# Mutating an antibody Fv against an Lrp/AsnC family regulator

The starting design is an antibody Fv, a paired VH and VL, with no reliably predicted position on its target. That target is an Lrp/AsnC family transcriptional regulator from the Terrabacteria group, possibly a single domain of it. All structures and binding outcomes here are computed, not measured.

Target sequence: MKAYMFINAMRGQSLALTKAIRVVGGVTGADAITGDYDIVAMVEARDLADLRTTMAGVQAIDGILKTTTCMVLSD

Starting design: VH: EVQLVESGGGLVQPGGSLRLSCAASGFTLTSRFIHWVRQAPGKGLEWVGAILPLVGDTNYADSVKGRFTISADTSKNTAYLQMNSLRAEDTAVYYCARLVIPRGKPRLYYWGQGTLVTVSS VL: DIQMTQSPSSLSASVGDRVTITCRASQVIKSFLAWYQQKPGKAPKLLIYAASNLASGVPSRFSGSGSGTDFTLTISSLQPEDFATYYCQQLYIFPYTFGQGTKVEIK

The predicted pose of the binder on its target:
Amino acid sequence: MKAYMFINAMRGQSLALTKAIRVVGGVTGADAITGDYDIVAMVEARDLADLRTTMAGVQAIDGILKTTTCMVLSD
Amino acid sequence: EVQLVESGGGLVQPGGSLRLSCAASGFTLTSRFIHWVRQAPGKGLEWVGAILPLVGDTNYADSVKGRFTISADTSKNTAYLQMNSLRAEDTAVYYCARLVIPRGKPRLYYWGQGTLVTVSS
Amino acid sequence: DIQMTQSPSSLSASVGDRVTITCRASQVIKSFLAWYQQKPGKAPKLLIYAASNLASGVPSRFSGSGSGTDFTLTISSLQPEDFATYYCQQLYIFPYTFGQGTKVEIK
């Protein structure tokens, strides 16, 4: 299953935090972006339990202020 | 049970070098910003720098940039402050700290007890 | 760099007094401001985070207010254990600068 995580981060730290997010298991990509969110991450997981583990890993990084996880609707 | 313990302070001559350690227990520092803050005798607090150990990203105050290097050894759960080209104005108590940035939940902020660095002839 | 200016640099007060300390940022920091208490020979202790949130275990006589550039720490009824030096710190953007401190002394 695929999900996108939209992330708000402490100002001036988006590039460092993007690198840190990419290291978290289950994250297949992360980019600093413009707009209402600072970072978008792509997550692949086997099931909801794996997804929760990945989300917790991202949320544990200092400098992450808020995350919003959006599941990809397939087919 | 979260603790930060600084060590490695002492007397050093101007131009010398010294490495401080910040040993963390009760949490894993890998994904946490670890900050160094110093206080000269009778003076205020001065932020020195920070590291995110997971990716090795560092930031420094202008007063120490180029002379001080922050590093971490995640296998030892320890951060380091390498101080080179020391000056009299670097004389201070050096604290390491974990400052928790608000994310909508209560968090404990932890400071070490500090370690004194004296730069004197 | 964002400069943090505290006022006053020192004050004298009696037990039971209402004490107000101000902190001004040189540019907008929204609500990314913390207040610390420090007693001689001790590490700083967090009092307030995000301008107005009371840290765990801090007495309710402490309160913080403000946003943008102007911030206030208030002690509603000063107690003997509150004689200390107080620091503000901005946590908006690196470097995370501190104010110069305000010493609160017994009158």

Residues are numbered sequentially along each chain, not by an antibody numbering scheme. Each step mutates the best design so far, and its mutations are carried forward only if predicted binding improves.

## Step 1: VH L54F and VL F94V

Modelling VH L54F with VL F94V suggests poorer binding than the starting design. CDR-H2 gains an aromatic ring and CDR-L3 loses one, but neither design settles on the target, so contacts cannot explain the decline.

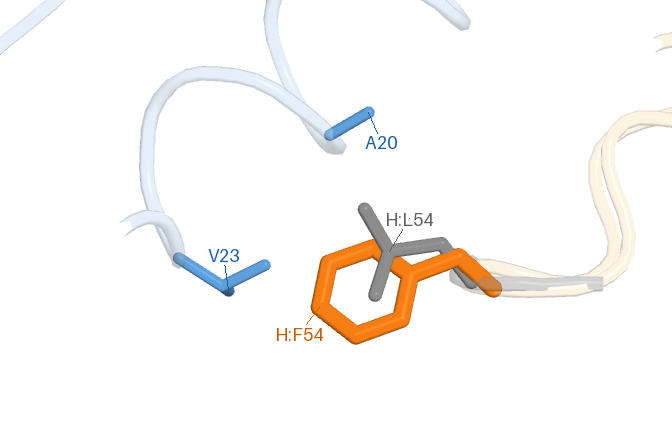
VH L54F near target A20 and V23, with the old side chain gray, the new one orange and the target's residues blue. The close-ups each come from a single predicted structure, whose polar contacts are dashed; the text follows the consensus of the predictions, so the two can differ.

## Step 2: VL Y96R

Predicted binding strength for the VL Y96R variant is lower than for the starting design. A flexible, positively charged side chain replaces a CDR-L3 ring. That may suit the position poorly, though the binder's placement remains uncertain.

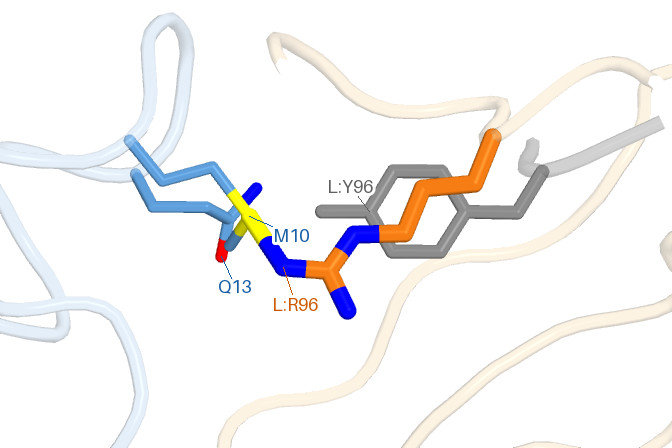
VL Y96R with target M10 and Q13.

## Step 3: VH S31F/R32Y/L99V

After VH S31F/R32Y/L99V, the binder is expected to hold the target more loosely. Two new aromatic residues in CDR-H1 and a smaller side chain in CDR-H3 yield no dependable interface, and their effects cannot be separated.

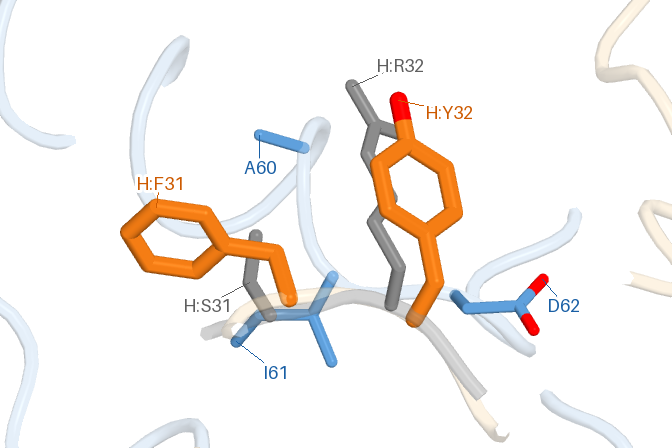
VH S31F/R32Y with target A60, I61 and D62.

## Step 4: VH R103Y

Modelling VH R103Y suggests essentially unchanged binding. Trading a CDR-H3 charge for a ring leaves the pose unresolved, and the arginine stays.

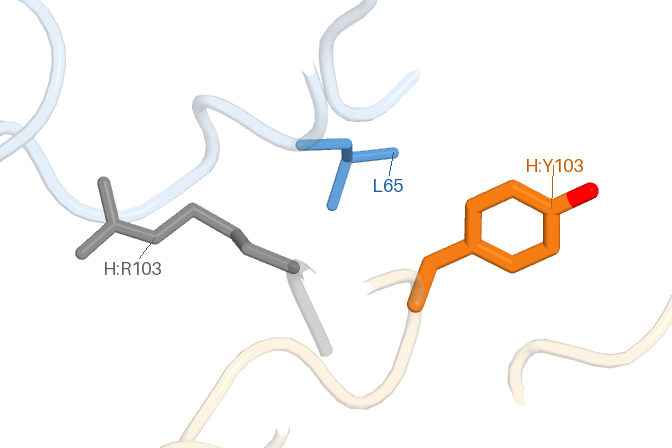
VH R103Y near target L65, with the old binder laid onto the new pose.

## Step 5: VH S31I/V55D

Predicted binding strength for the VH S31I/V55D variant falls below that of the starting design. CDR-H1 becomes more hydrophobic while CDR-H2 takes on a negative charge. With no trustworthy contacts, the loss cannot be assigned to either mutation.

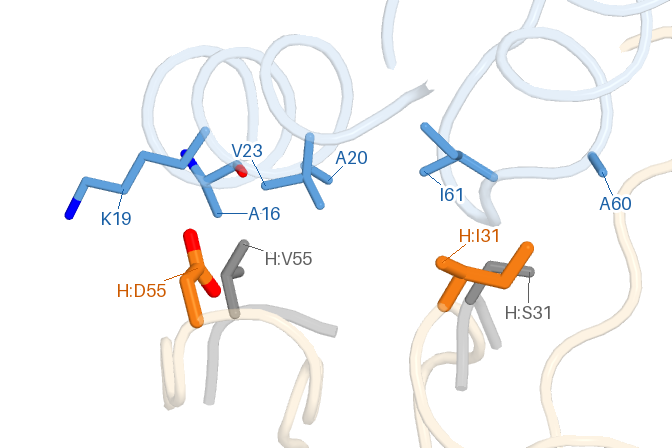
VH S31I/V55D with target A16, K19, A20, V23, A60 and I61.

## Step 6: VL Y92F/F94Q

After VL Y92F/F94Q, the modelled binder holds on about as tightly as before. CDR-L3 loses a hydroxyl at one position and exchanges a ring for an amide at another. The Fv still finds no definite site, and the pair is not kept.

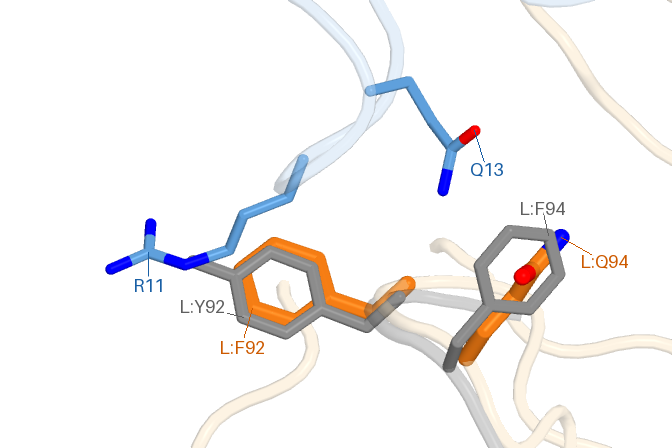
VL Y92F/F94Q with target R11 and Q13.

## Step 7: VH L52I/R103L

Modelling VH L52I/R103L suggests poorer binding. The first mutation shifts a branch point in CDR-H2, and the second removes a charge from CDR-H3. The pose is too uncertain to offer a reason, and the starting design remains the best so far.

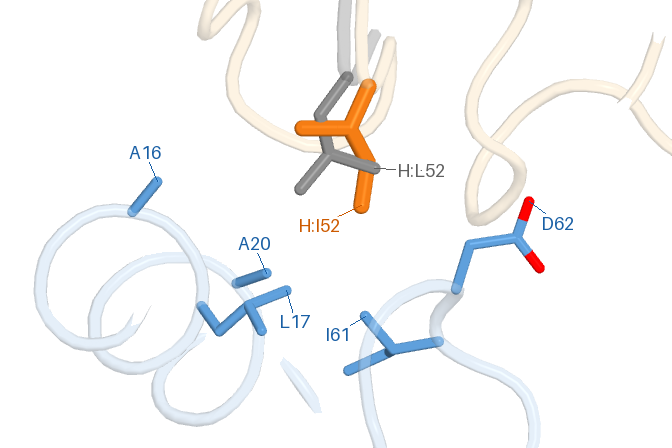
VH L52I with target A16, L17, A20, I61 and D62.

## Step 8: VL Y92E

Predicted binding strength for the VL Y92E variant is higher, making it the best design so far. Where the tyrosine had no assignable partner, the CDR-L3 glutamate lies against target R11 and forms a salt bridge with it. The Fv now has a defined pose, plausibly because pairing opposite charges anchors it to this target loop.

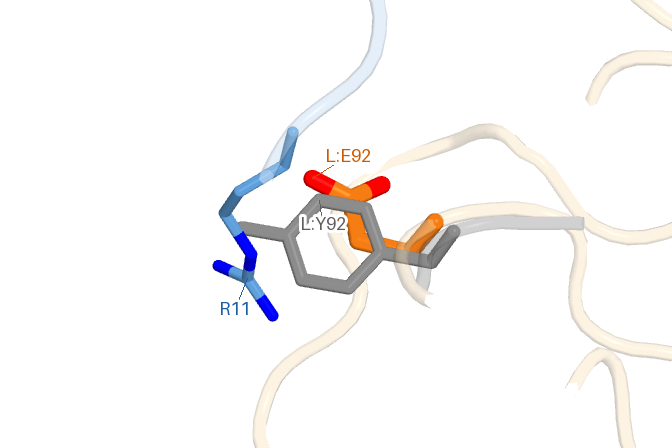
VL Y92E with target R11.

## Step 9: VH D57W and VL F94P

After VH D57W with VL F94P, the binder is expected to grip more loosely than the best design so far. VH D57 rests against target A16 and VL F94 against target Q13, but the variant loses its defined pose. Tryptophan may crowd the target helix, or proline may distort CDR-L3 while removing a useful ring.

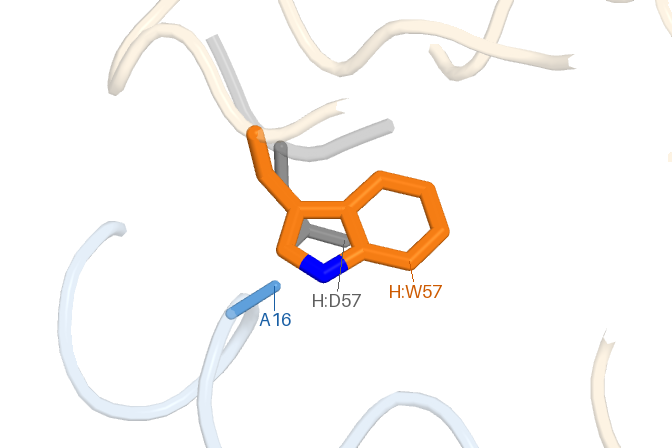
VH D57W with target A16.

## Step 10: VH S31D/L52S/D57R

Modelling VH S31D/L52S/D57R suggests much poorer binding. Beforehand, VH S31 contacts target I61 and hydrogen-bonds to the backbone of target A60 and D62. VH L52 grazes target L17, A20 and I61, and VH D57 meets target A16. Afterwards, no reliable pose remains. An acid near target D62 could be repelled, and the other mutations bring polar groups to a largely hydrophobic patch, but no single cause is isolated.

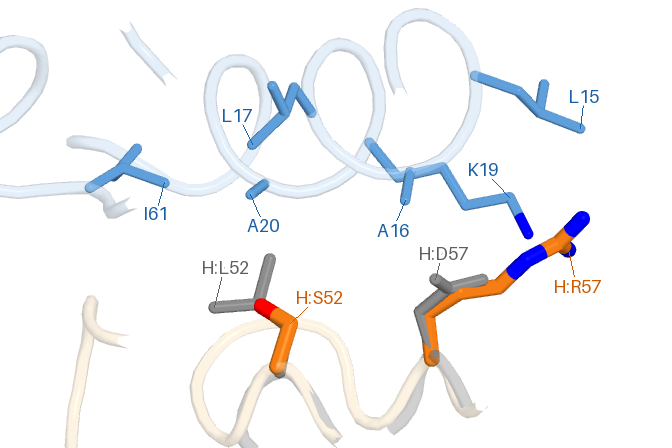
VH L52S/D57R with target L15, A16, L17, K19, A20 and I61, the variant laid onto the earlier design's pose.

## Step 11: VL I93T/Y96I

Predicted binding strength for the VL I93T/Y96I variant is far higher, and both mutations are carried forward. Threonine keeps the isoleucine's contact with target R11 and adds a hydrogen bond to its backbone. At VL 96, the tyrosine's packing against target M10 and hydrogen bond to target Q13 give way to a light touch on M10. VL F94 now reaches M10, while VH F33 loses its packing against Q13. The new hydrogen bond is an attractive explanation, although repacking around M10 may also contribute.

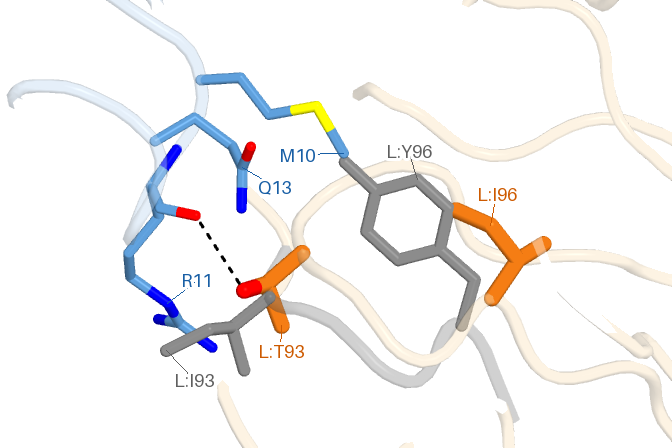
VL I93T/Y96I with target M10, R11 and Q13.

## Step 12: VH R107S and VL L91I/I96R

After VH R107S with VL L91I/I96R, the predicted hold is far looser. In the best design so far, VH R107 has no lasting target contact, and VL L91 and I96 only brush target M10. The variant has no settled position. Arginine at VL 96 also accompanies the loss in step 2, suggesting that a charge is unwelcome beside this methionine.

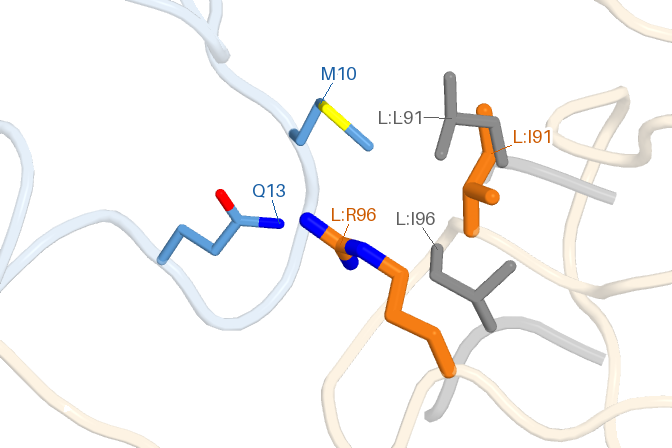
VL L91I/I96R with target M10 and Q13.

## Step 13: VH S31I/D57S/G104D

Modelling VH S31I/D57S/G104D suggests better binding, and all three mutations are kept. VH I31 preserves the serine's contact with target I61 and the main-chain hydrogen bond to target D62, and adds packing against target A60. VH 57 goes from resting on target A16 to skimming Q13 and A16, while VH 104 makes no persistent contact in either form. VH R32 gains a salt bridge to target D62.

The extra hydrophobic contact may help, but S31I is also part of the loss in step 5, so its value probably depends on the accompanying mutations or an established pose.

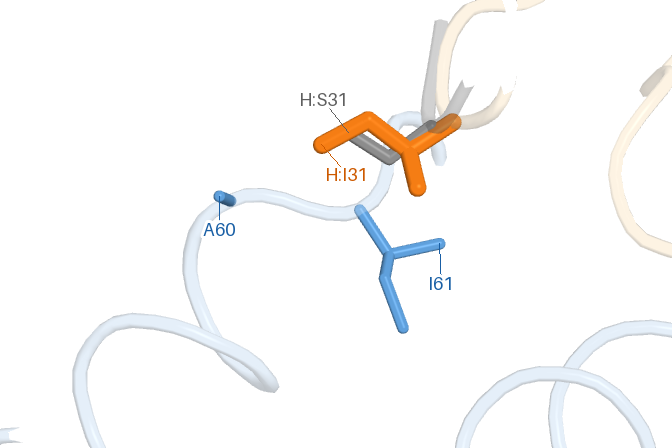
VH S31I with target A60 and I61.

## Step 14: VH L29I and VL I96F

Predicted binding strength for the variant with VH L29I and VL I96F is higher again, so it becomes the best design so far. VH 29 has no stable target contact before or after. VL F96, however, packs against target M10, which isoleucine only grazes, and aromatic rings generally make good partners for methionine. VH F33 also gains contact with M10 and VH N59 hydrogen-bonds to target Q13, while VH R98 loses a salt bridge to target D62. Fuller enclosure of M10 is a likely reason, though an indirect effect of L29I is possible.

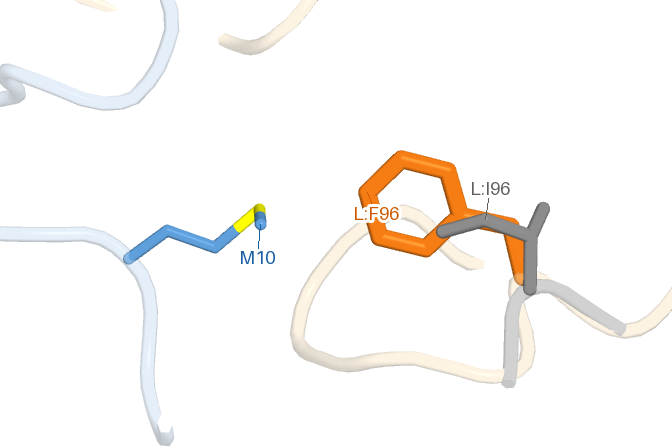
VL I96F with target M10.

## Step 15: VH R32Q/L54V/L99S

After VH R32Q/L54V/L99S, the binder is expected to hold on more loosely. VH R32 hydrogen-bonds to the backbone of target A60 and both packs and forms a salt bridge with target D62, whereas glutamine makes only glancing contact with them. VH V54 retains the leucine's contacts with target A20 and V23. VH S99 gains a hydrogen bond to target D62 where leucine has no consistent contact, yet the combination is not kept.

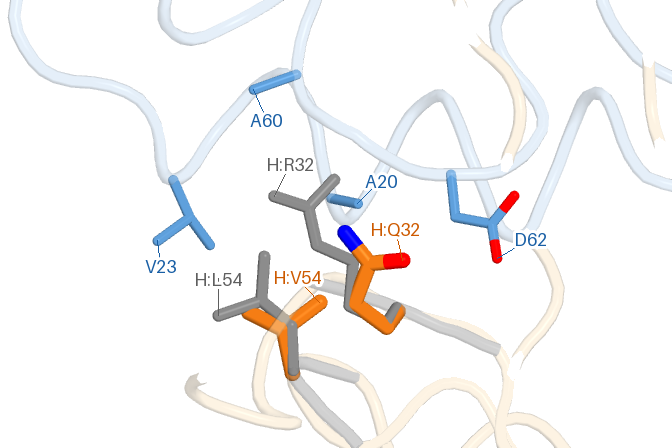
VH R32Q/L54V with target A20, V23, A60 and D62.

## Step 16: VH R32Q/L54V

Modelling VH R32Q/L54V suggests better binding, and the pair is carried forward. As in step 15, VH Q32 gives up the arginine's bonds to target A60 and D62, and VH V54 still meets target A20 and V23. These contacts do not explain the gain, but the salt bridge appears dispensable.

The two variants differ only in VH L99S, which isolates it as harmful in this setting despite its hydrogen bond. The leucine may support the binder's own loop packing.

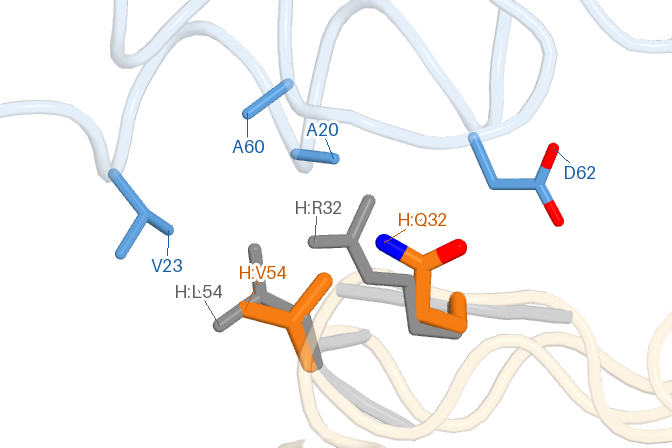
VH R32Q/L54V with target A20, V23, A60 and D62.

## Step 17: VH P102L/R107S

Predicted binding strength for the VH P102L/R107S variant is far lower. In the best design so far, VH P102 brushes target L65, and VH R107 now hydrogen-bonds to the backbone of target Q59 and A60. Neither replacement keeps a regular contact. VH R103 also loses its hold on target Q59 and L65, and VL Q27 its hydrogen bond to target R11.

New packing by VH Q32, F33 and L99 against target D62, G63 and M10, respectively, does not compensate. CDR-H3 may depend on the proline's rigidity, the arginine's reach, or both.

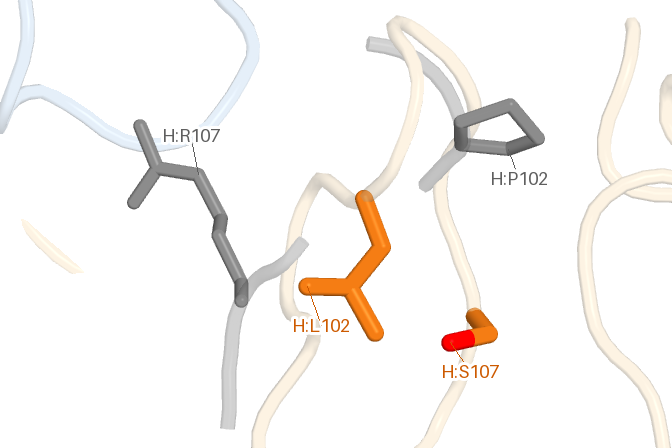
VH P102L/R107S, with the old binder laid onto the new pose and no target residue close enough to be drawn.

## Step 18: VH V54M and VL F94N

After VH V54M with VL F94N, the modelled grip is far looser. Methionine contacts target A20 and V23 just as valine does. Asparagine, however, exchanges the ring's packing against target M10 and Q13 for a hydrogen bond to the backbone of target G12. VH F33 also leaves M10, and hydrogen bonds from VH R103 to target Q59 and VL Q27 to target R11 disappear.

VH Q32, F33 and S57 gain packing against target D62, L17 and A16, respectively. Uncovering M10 probably outweighs these gains, though V54M may share responsibility.

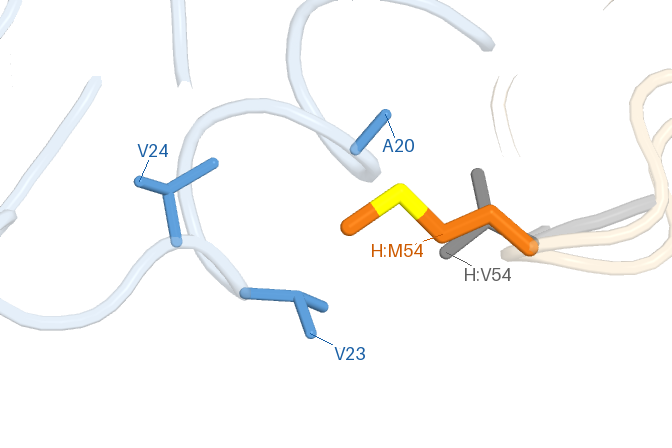
VH V54M with target A20, V23 and V24.

## What this target wants from a binder

The best design overall comes from step 16. It carries VH L29I/S31I/R32Q/L54V/D57S/G104D and VL Y92E/I93T/Y96F, and is predicted to bind far better than the start, with a confidently modelled interface.

Final design: VH: EVQLVESGGGLVQPGGSLRLSCAASGFTITIQFIHWVRQAPGKGLEWVGAILPVVGSTNYADSVKGRFTISADTSKNTAYLQMNSLRAEDTAVYYCARLVIPRDKPRLYYWGQGTLVTVSS VL: DIQMTQSPSSLSASVGDRVTITCRASQVIKSFLAWYQQKPGKAPKLLIYAASNLASGVPSRFSGSGSGTDFTLTISSLQPEDFATYYCQQLETFPFTFGQGTKVEIK

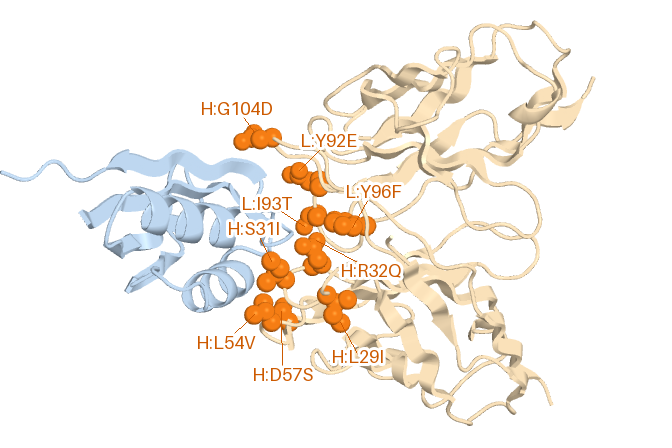
The final complex, with the target pale blue, the binder pale orange and side chains that differ from the start as orange spheres.

At target R11, the predictions favor an acid at VL 92, the only single mutation here to improve the design. A small hydroxyl-bearing residue at VL 93 bonds to the backbone of R11, and VL Q27 adds another hydrogen bond. Around target M10, they favor the aromatic rings of VH F33, VL F94 and VL F96, with VH N59 as a polar partner for nearby target Q13.

Compact hydrophobic side chains suit the helical surfaces: VH V54 and V55 cover target K19, A20 and V23, and VH I31 meets target A60 and I61. VH I31 and F33 also secure target D62 through backbone hydrogen bonds. The long arginines VH R103 and R107 bond to the target backbone at Q59 and A60, while VH R103 and VL F32 lie against target L65.

The predictions disfavor serine at VH 99 and arginine at VL 96. On evidence from combined mutations only, they also caution against replacing the ring at VL 94, changing VH P102 and R107, or putting an acid at VH 31 or 55 or a bulky residue at VH 57. An added hydrogen bond does not reliably improve predicted binding when it comes at the cost of a hydrophobic side chain.